A tryptophan in a loop marks one edge of the site on this target, a bacterial DUF5615 family PIN-like protein. Beside it runs a helix bearing a leucine and a valine among several glutamates. The binder is a helical miniprotein of 89 residues. All structures here are predicted, and every outcome rests on their computed interfaces, not on measurement.

Target sequence: MKILLDHNLDRRLKNSLSDFECWTTQEMGWSNAQNGELLSLAEVEGFAVLLTADANIKAQQNLSGRLISVLVLRALNNRLVTHIEMLEDVRSELSKIRKGEVVEIFHR

Starting binder sequence: NQQLARELRRDYRRAERALRRLQAARGDREEERRFRRFLRAVRRYSRAWVRFKNANRGQGPGLQEVNQKADYMFGPARDYAAKYPAAAQ

A model of the two together, with the target as the first chain:
Amino acid sequence: MKILLDHNLDRRLKNSLSDFECWTTQEMGWSNAQNGELLSLAEVEGFAVLLTADANIKAQQNLSGRLISVLVLRALNNRLVTHIEMLEDVRSELSKIRKGEVVEIFHR
Amino acid sequence: NQQLARELRRDYRRAERALRRLQAARGDREEERRFRRFLRAVRRYSRAWVRFKNANRGQGPGLQEVNQKADYMFGPARDYAAKYPAAAQ
């Protein structure tokens, strides 16, 4: 399963996801891609999931018919430590997420 | 950014040619084989597209046309990847 970390996440979060093939938007050169463009680029490159802190993506994007799914991290802050604390829940959702699905994970 | 524009046009033409051959395929075996070639071409094109857009960010006439051409390629890439998921990995 190939996972893309959005540019609104701390790049060091990748180090705590070493059990997956994980790439950052910065590594792909996609730091300036808007959400619709980002999803299309990620699909073309075979990414299964976009991990993001952008809470607006669920309301703004229709993922019906897409091959990529989105996991949204919802927390009071977006510090690395906070997102690391959520990774157990991320792994749980990754095991059951389906194509074109948007799933929100709430910290606490 | 004449070099980036030339690369983008070249990679688009290569991807377009691969798409036409894919659409002319007979039978699933040939179609999947041609899809793998199309996918490689459209991935090269998408990288050129990103480089071009980064260099011309928010600027210049013709960016709408560039985006329309990208949509023309990304749509089929998605559709065939759904039909041949192992080939798209």

The binder meets the site with its second and third helices. Each trial makes one mutation in the reference, the best design so far, and the mutation is carried forward only if it scores above that design.

Trial 1 makes N54F in helix 2, where the asparagine only grazes target Gly29 and Asn32. The variant scores below the reference. The phenylalanine rests against Asn32, but this polar loop probably offers little to a large hydrophobic ring.

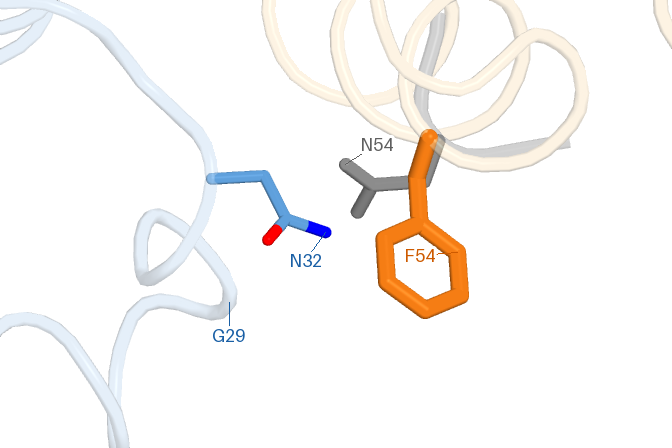
N54F near target Gly29 and Asn32, with the old side chain gray, the new one orange and target residues blue. In every panel, a dashed line is a polar contact in that particular model; the discussion ignores those that don't recur across predictions.

In trial 2, K53L replaces a helix 2 lysine that forms a salt bridge with target Glu37. It is predicted to impair binding. Leucine finds no lasting partner, and a new contact between binder Val42 and target Val44 apparently cannot make up for the lost charge pair.

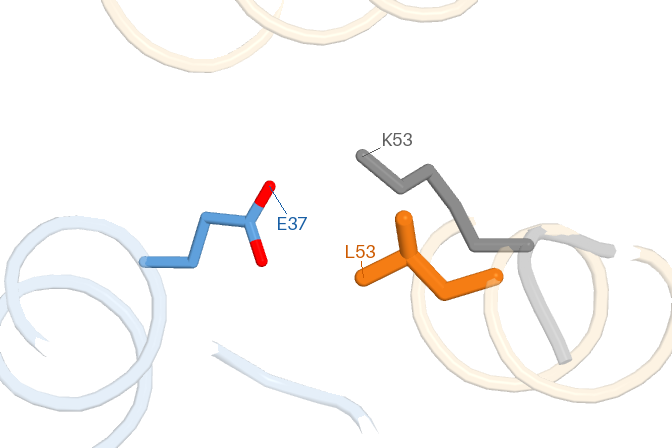
K53L beside target Glu37.

Binder Val50, also in helix 2, sits against target Trp30 and Leu41, and trial 3 tests V50P. This design comes out far behind in the prediction, with no reliable placement on the target. Proline likely distorts the helix as well as altering the hydrophobic contact.

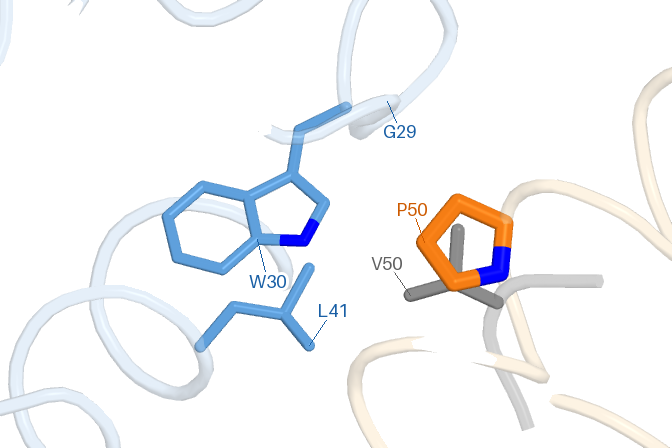
V50P with target Gly29, Trp30 and Leu41.

Trial 4, R47Q, changes the helix 2 arginine that pairs with target Glu45. It scores below the reference. Glutamine only brushes Glu45, while binder Val42 gains contact with target Val44. A neutral amide seems an incomplete substitute for the positive charge.

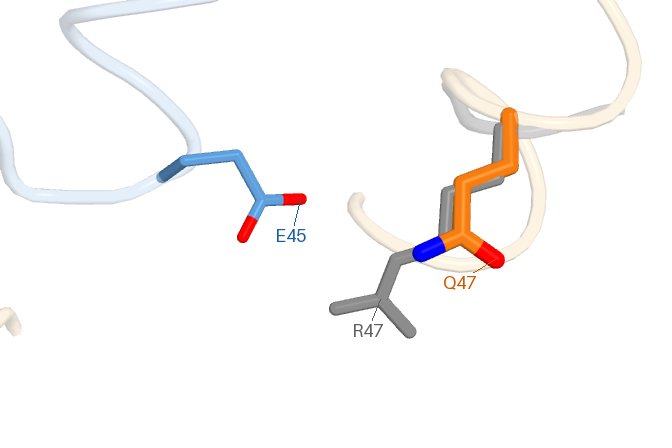
R47Q opposite target Glu45.

Trial 5 introduces R57T in a binder loop, where the arginine has no consistent contact with the target. The prediction is essentially unchanged, so Arg57 stays. Threonine makes no regular contact either, which may explain the tie.

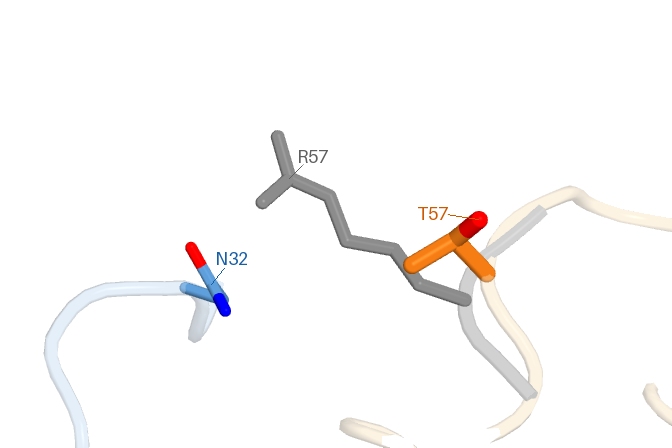
R57T near target Asn32.

In helix 3, binder Phe74 lies against target Ser40 and Val44. F74V, in trial 6, is predicted to impair binding severely, and the bound arrangement becomes uncertain. Valine is probably too short to fill the ring's space, and its branched shape is less suited to a helix.

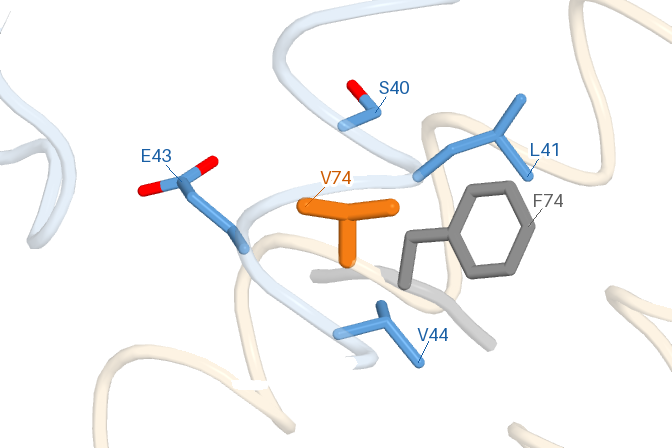
F74V with target Ser40, Leu41, Glu43 and Val44.

Trial 7 applies R47I to the salt bridge partner of target Glu45. The variant scores far below the reference and yields no dependable complex. Isoleucine offers the carboxylate neither charge nor hydrogen bonds, a plausible reason why it fares worse than glutamine.

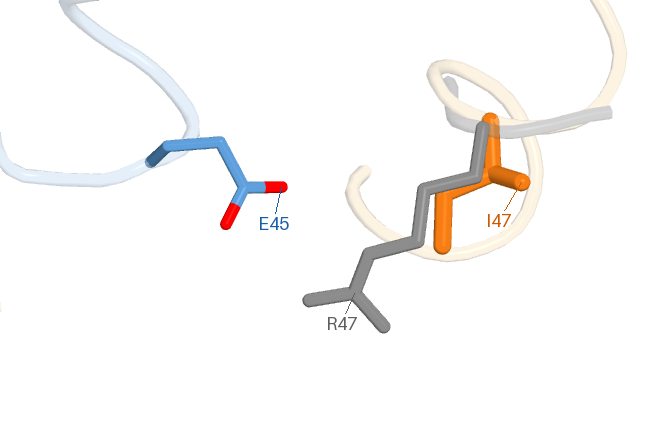
R47I beside target Glu45.

Binder Arg78 in helix 3 forms a salt bridge with target Glu43, touches Leu67 and lies near the like-charged target Arg66. With R78K in trial 8, the design comes out behind in the prediction. Lysine keeps the bridge, remains near Arg66 and adds a hydrogen bond to target Ser40. However, it misses Leu67, and binder Phe74 loses its contact with Ser40, suggesting that arginine's reach and shape matter alongside its charge.

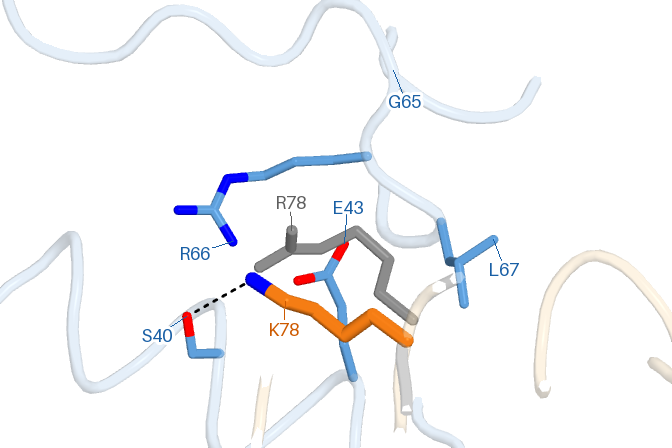
R78K among target Ser40, Glu43, Arg66 and Leu67.

Trial 9, V50A, shortens the side chain facing target Trp30 and Leu41. Predicted binding is greatly impaired, and no well-defined complex emerges. Because alanine suits helices, the result points to a need for valine's hydrophobic bulk, beyond an intact backbone.

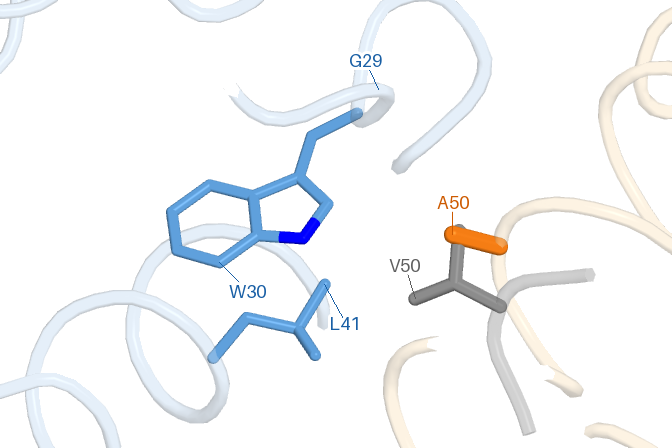
V50A facing target Gly29, Trp30 and Leu41.

Binder Arg43 in helix 2 donates a hydrogen bond to the backbone of target Val44 and lies along Val44 and Glu45. R43L, in trial 10, scores far below the reference. The binder cannot be placed with confidence, perhaps because leucine lacks the long, polar reach needed for that backbone bond.

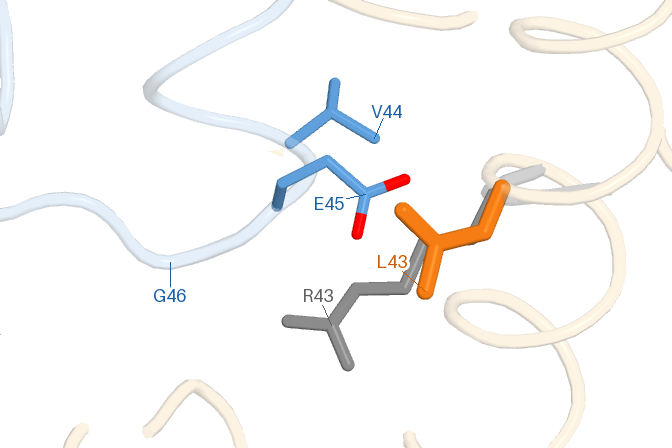
R43L laid onto the earlier design's pose, with target Val44, Glu45 and Gly46.

In trial 11, R47W exchanges the arginine paired with target Glu45 for a bulky aromatic residue. It comes out far behind in the prediction, without a reliable binding mode. Size apparently cannot replace charge here, and the rigid ring may be hard to accommodate.

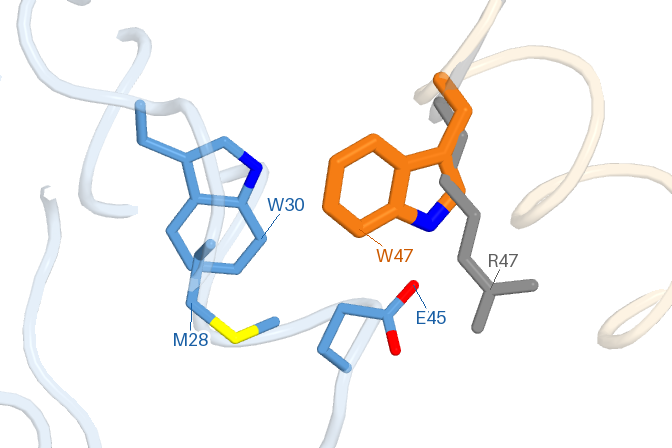
R47W with target Met28, Trp30 and Glu45.

Trial 12 reverses a charge with E65R, at a helix 3 position with no persistent target contact. The variant scores above the reference and takes its place. Binder Arg65 has no such contact either, so the contacts do not explain the gain. Longer-range attraction to the acidic site is one possibility.

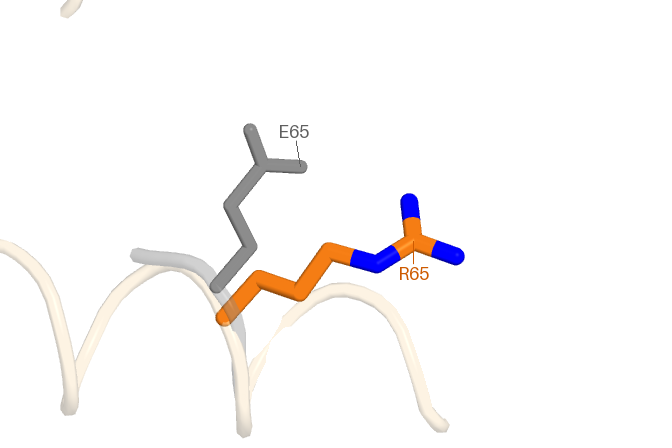
E65R, with no target residue close enough to be drawn.

Trial 13 makes R78P on this background, where the arginine bridges to target Glu43 and leans on both Glu43 and Leu67. The mutation is predicted to impair binding sharply. Proline still touches both residues, and binder Phe74 gains contact with target Leu41, but the salt bridge is gone. That loss and strain in helix 3 are likely contributors.

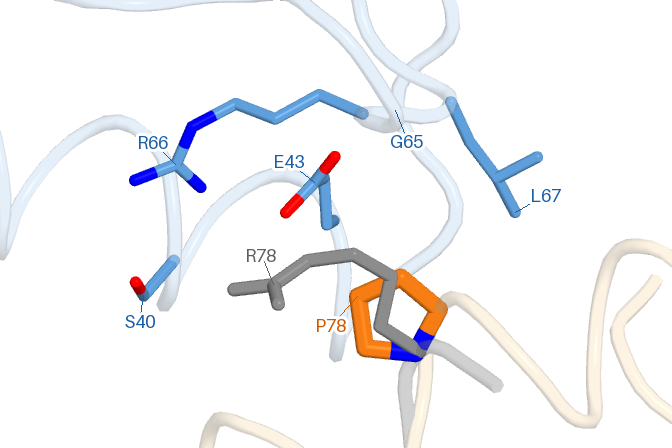
R78P among target Ser40, Glu43, Arg66 and Leu67.

Binder Trp49 in helix 2 rests on target Glu37 and Leu41. W49F, in trial 14, comes out ahead in the prediction and joins E65R in the reference. Phenylalanine keeps both contacts, while binder Asn54 gains a hydrogen bond to the backbone of target Gly29 and binder Phe74 reaches Leu41. The smaller ring may let the helices settle more snugly.

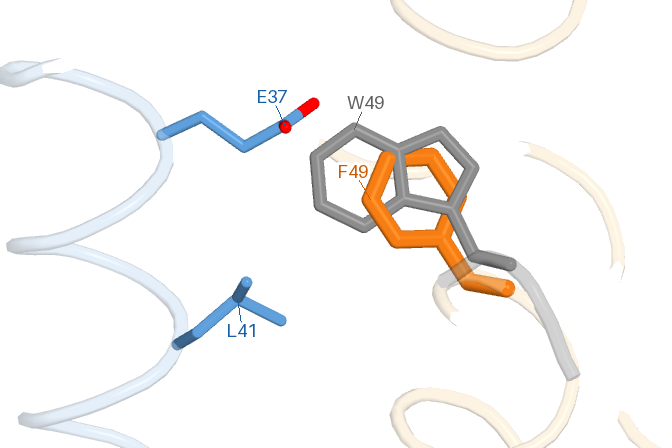
W49F against target Glu37 and Leu41.

Trial 15, R43E, reverses the charge of the arginine that bonds to the backbone of target Val44 and adjoins Glu45. The design scores far below the reference, and its position on the target is unresolved. Glutamate cannot donate that hydrogen bond and is probably repelled by Glu45.

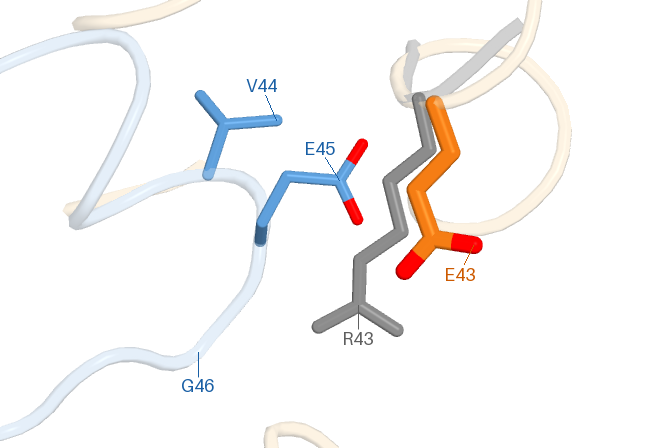
R43E laid onto the earlier design's pose, with target Val44, Glu45 and Gly46.

In trial 16, V42L enlarges a helix 2 residue that only skims target Val44. It comes out far behind in the prediction. Leucine now presses on Val44, and binder Lys53 on target Glu37, but binder Arg43, Phe49 and Arg57 lose the contacts they make in the current reference with target Glu45, Leu41 and Asn32, respectively. The added bulk may lever the binder out of position.

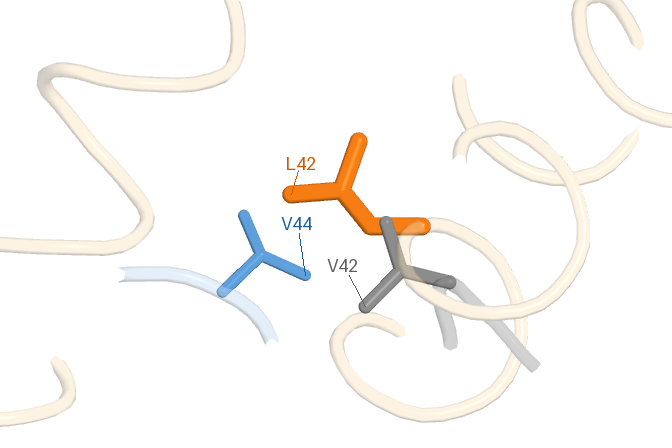
V42L beside target Val44.

Trial 17 tests A81M in helix 3, where alanine makes only marginal contact with target Leu67. The mutation is predicted to improve binding and is carried forward. Methionine contacts target Glu43, Val44 and Leu67, although binder Arg57 loses touch with target Asn32. The flexible side chain seems to fill open space between the target's helix and loop.

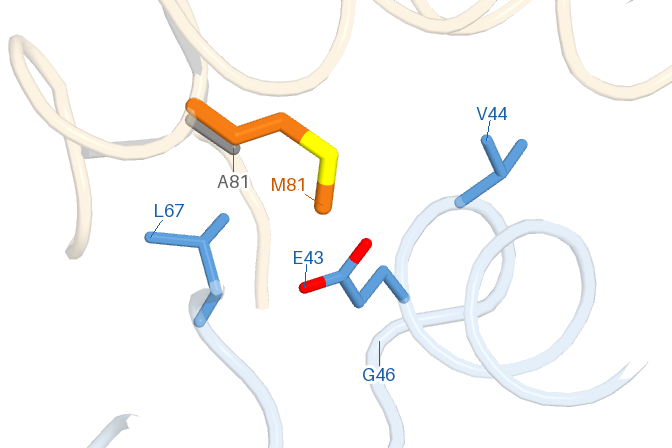
A81M with target Glu43, Val44, Gly46 and Leu67.

In trial 18, S46A removes a hydroxyl from a helix 2 residue in light contact with target Leu41, Val44 and Glu45. The variant scores about level with the reference, and Ser46 is retained. Alanine still grazes Leu41 and Val44, so the hydroxyl appears to contribute little.

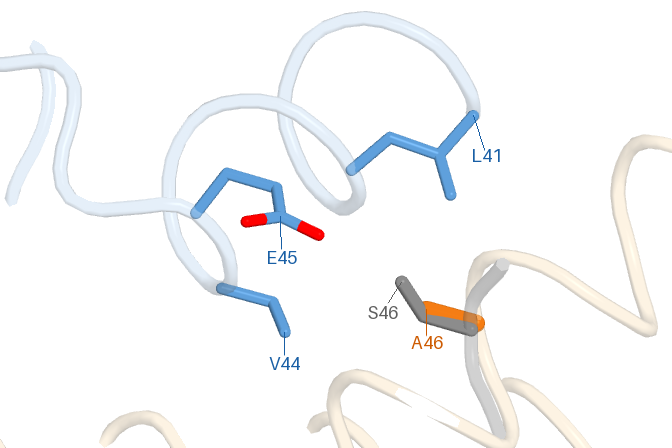
S46A near target Leu41, Val44 and Glu45.

The best design overall combines E65R, W49F and A81M. It scores far above the starting design, and its interface is predicted with confidence.

Final binder sequence: NQQLARELRRDYRRAERALRRLQAARGDREEERRFRRFLRAVRRYSRAFVRFKNANRGQGPGLQRVNQKADYMFGPARDYMAKYPAAAQ

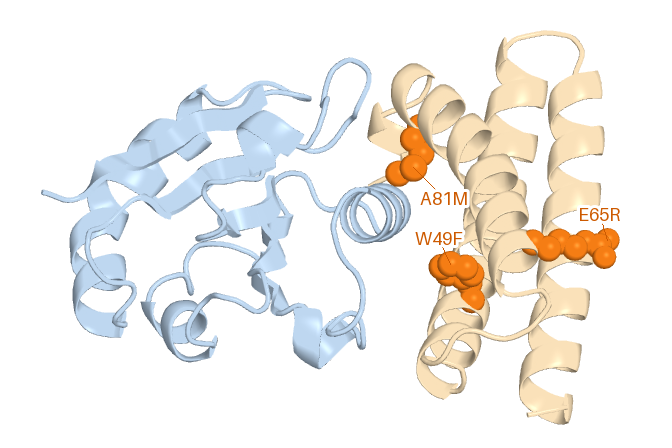
The final complex, with the target pale blue, the binder pale orange and side chains that differ from the start as orange spheres.

The predictions favor a binder that covers the target's hydrophobic strip with closely fitted side chains: Val50 on target Trp30 and Leu41, Phe49 on Leu41 and neighboring Glu37, Phe74 on Leu41 and Val44, and a long, flexible Met81 reaching Val44 and Leu67. Around this core they favor positive residues, with binder Arg47, Lys53 and Arg78 paired to target Glu45, Glu37 and Glu43, respectively, and binder Arg43 bonded to the backbone of target Val44. A small polar residue suits binder position 54, where asparagine ends up hydrogen-bonded to target Gly29 and Asn32. Arginine is also preferred to glutamate at binder position 65, outside the contact surface.

The same predictions argue against proline at binder positions 50 and 78, smaller side chains at 50 and 74, extra bulk at 42 and 54, and neutral or acidic replacements for the positive residues that ring the interface.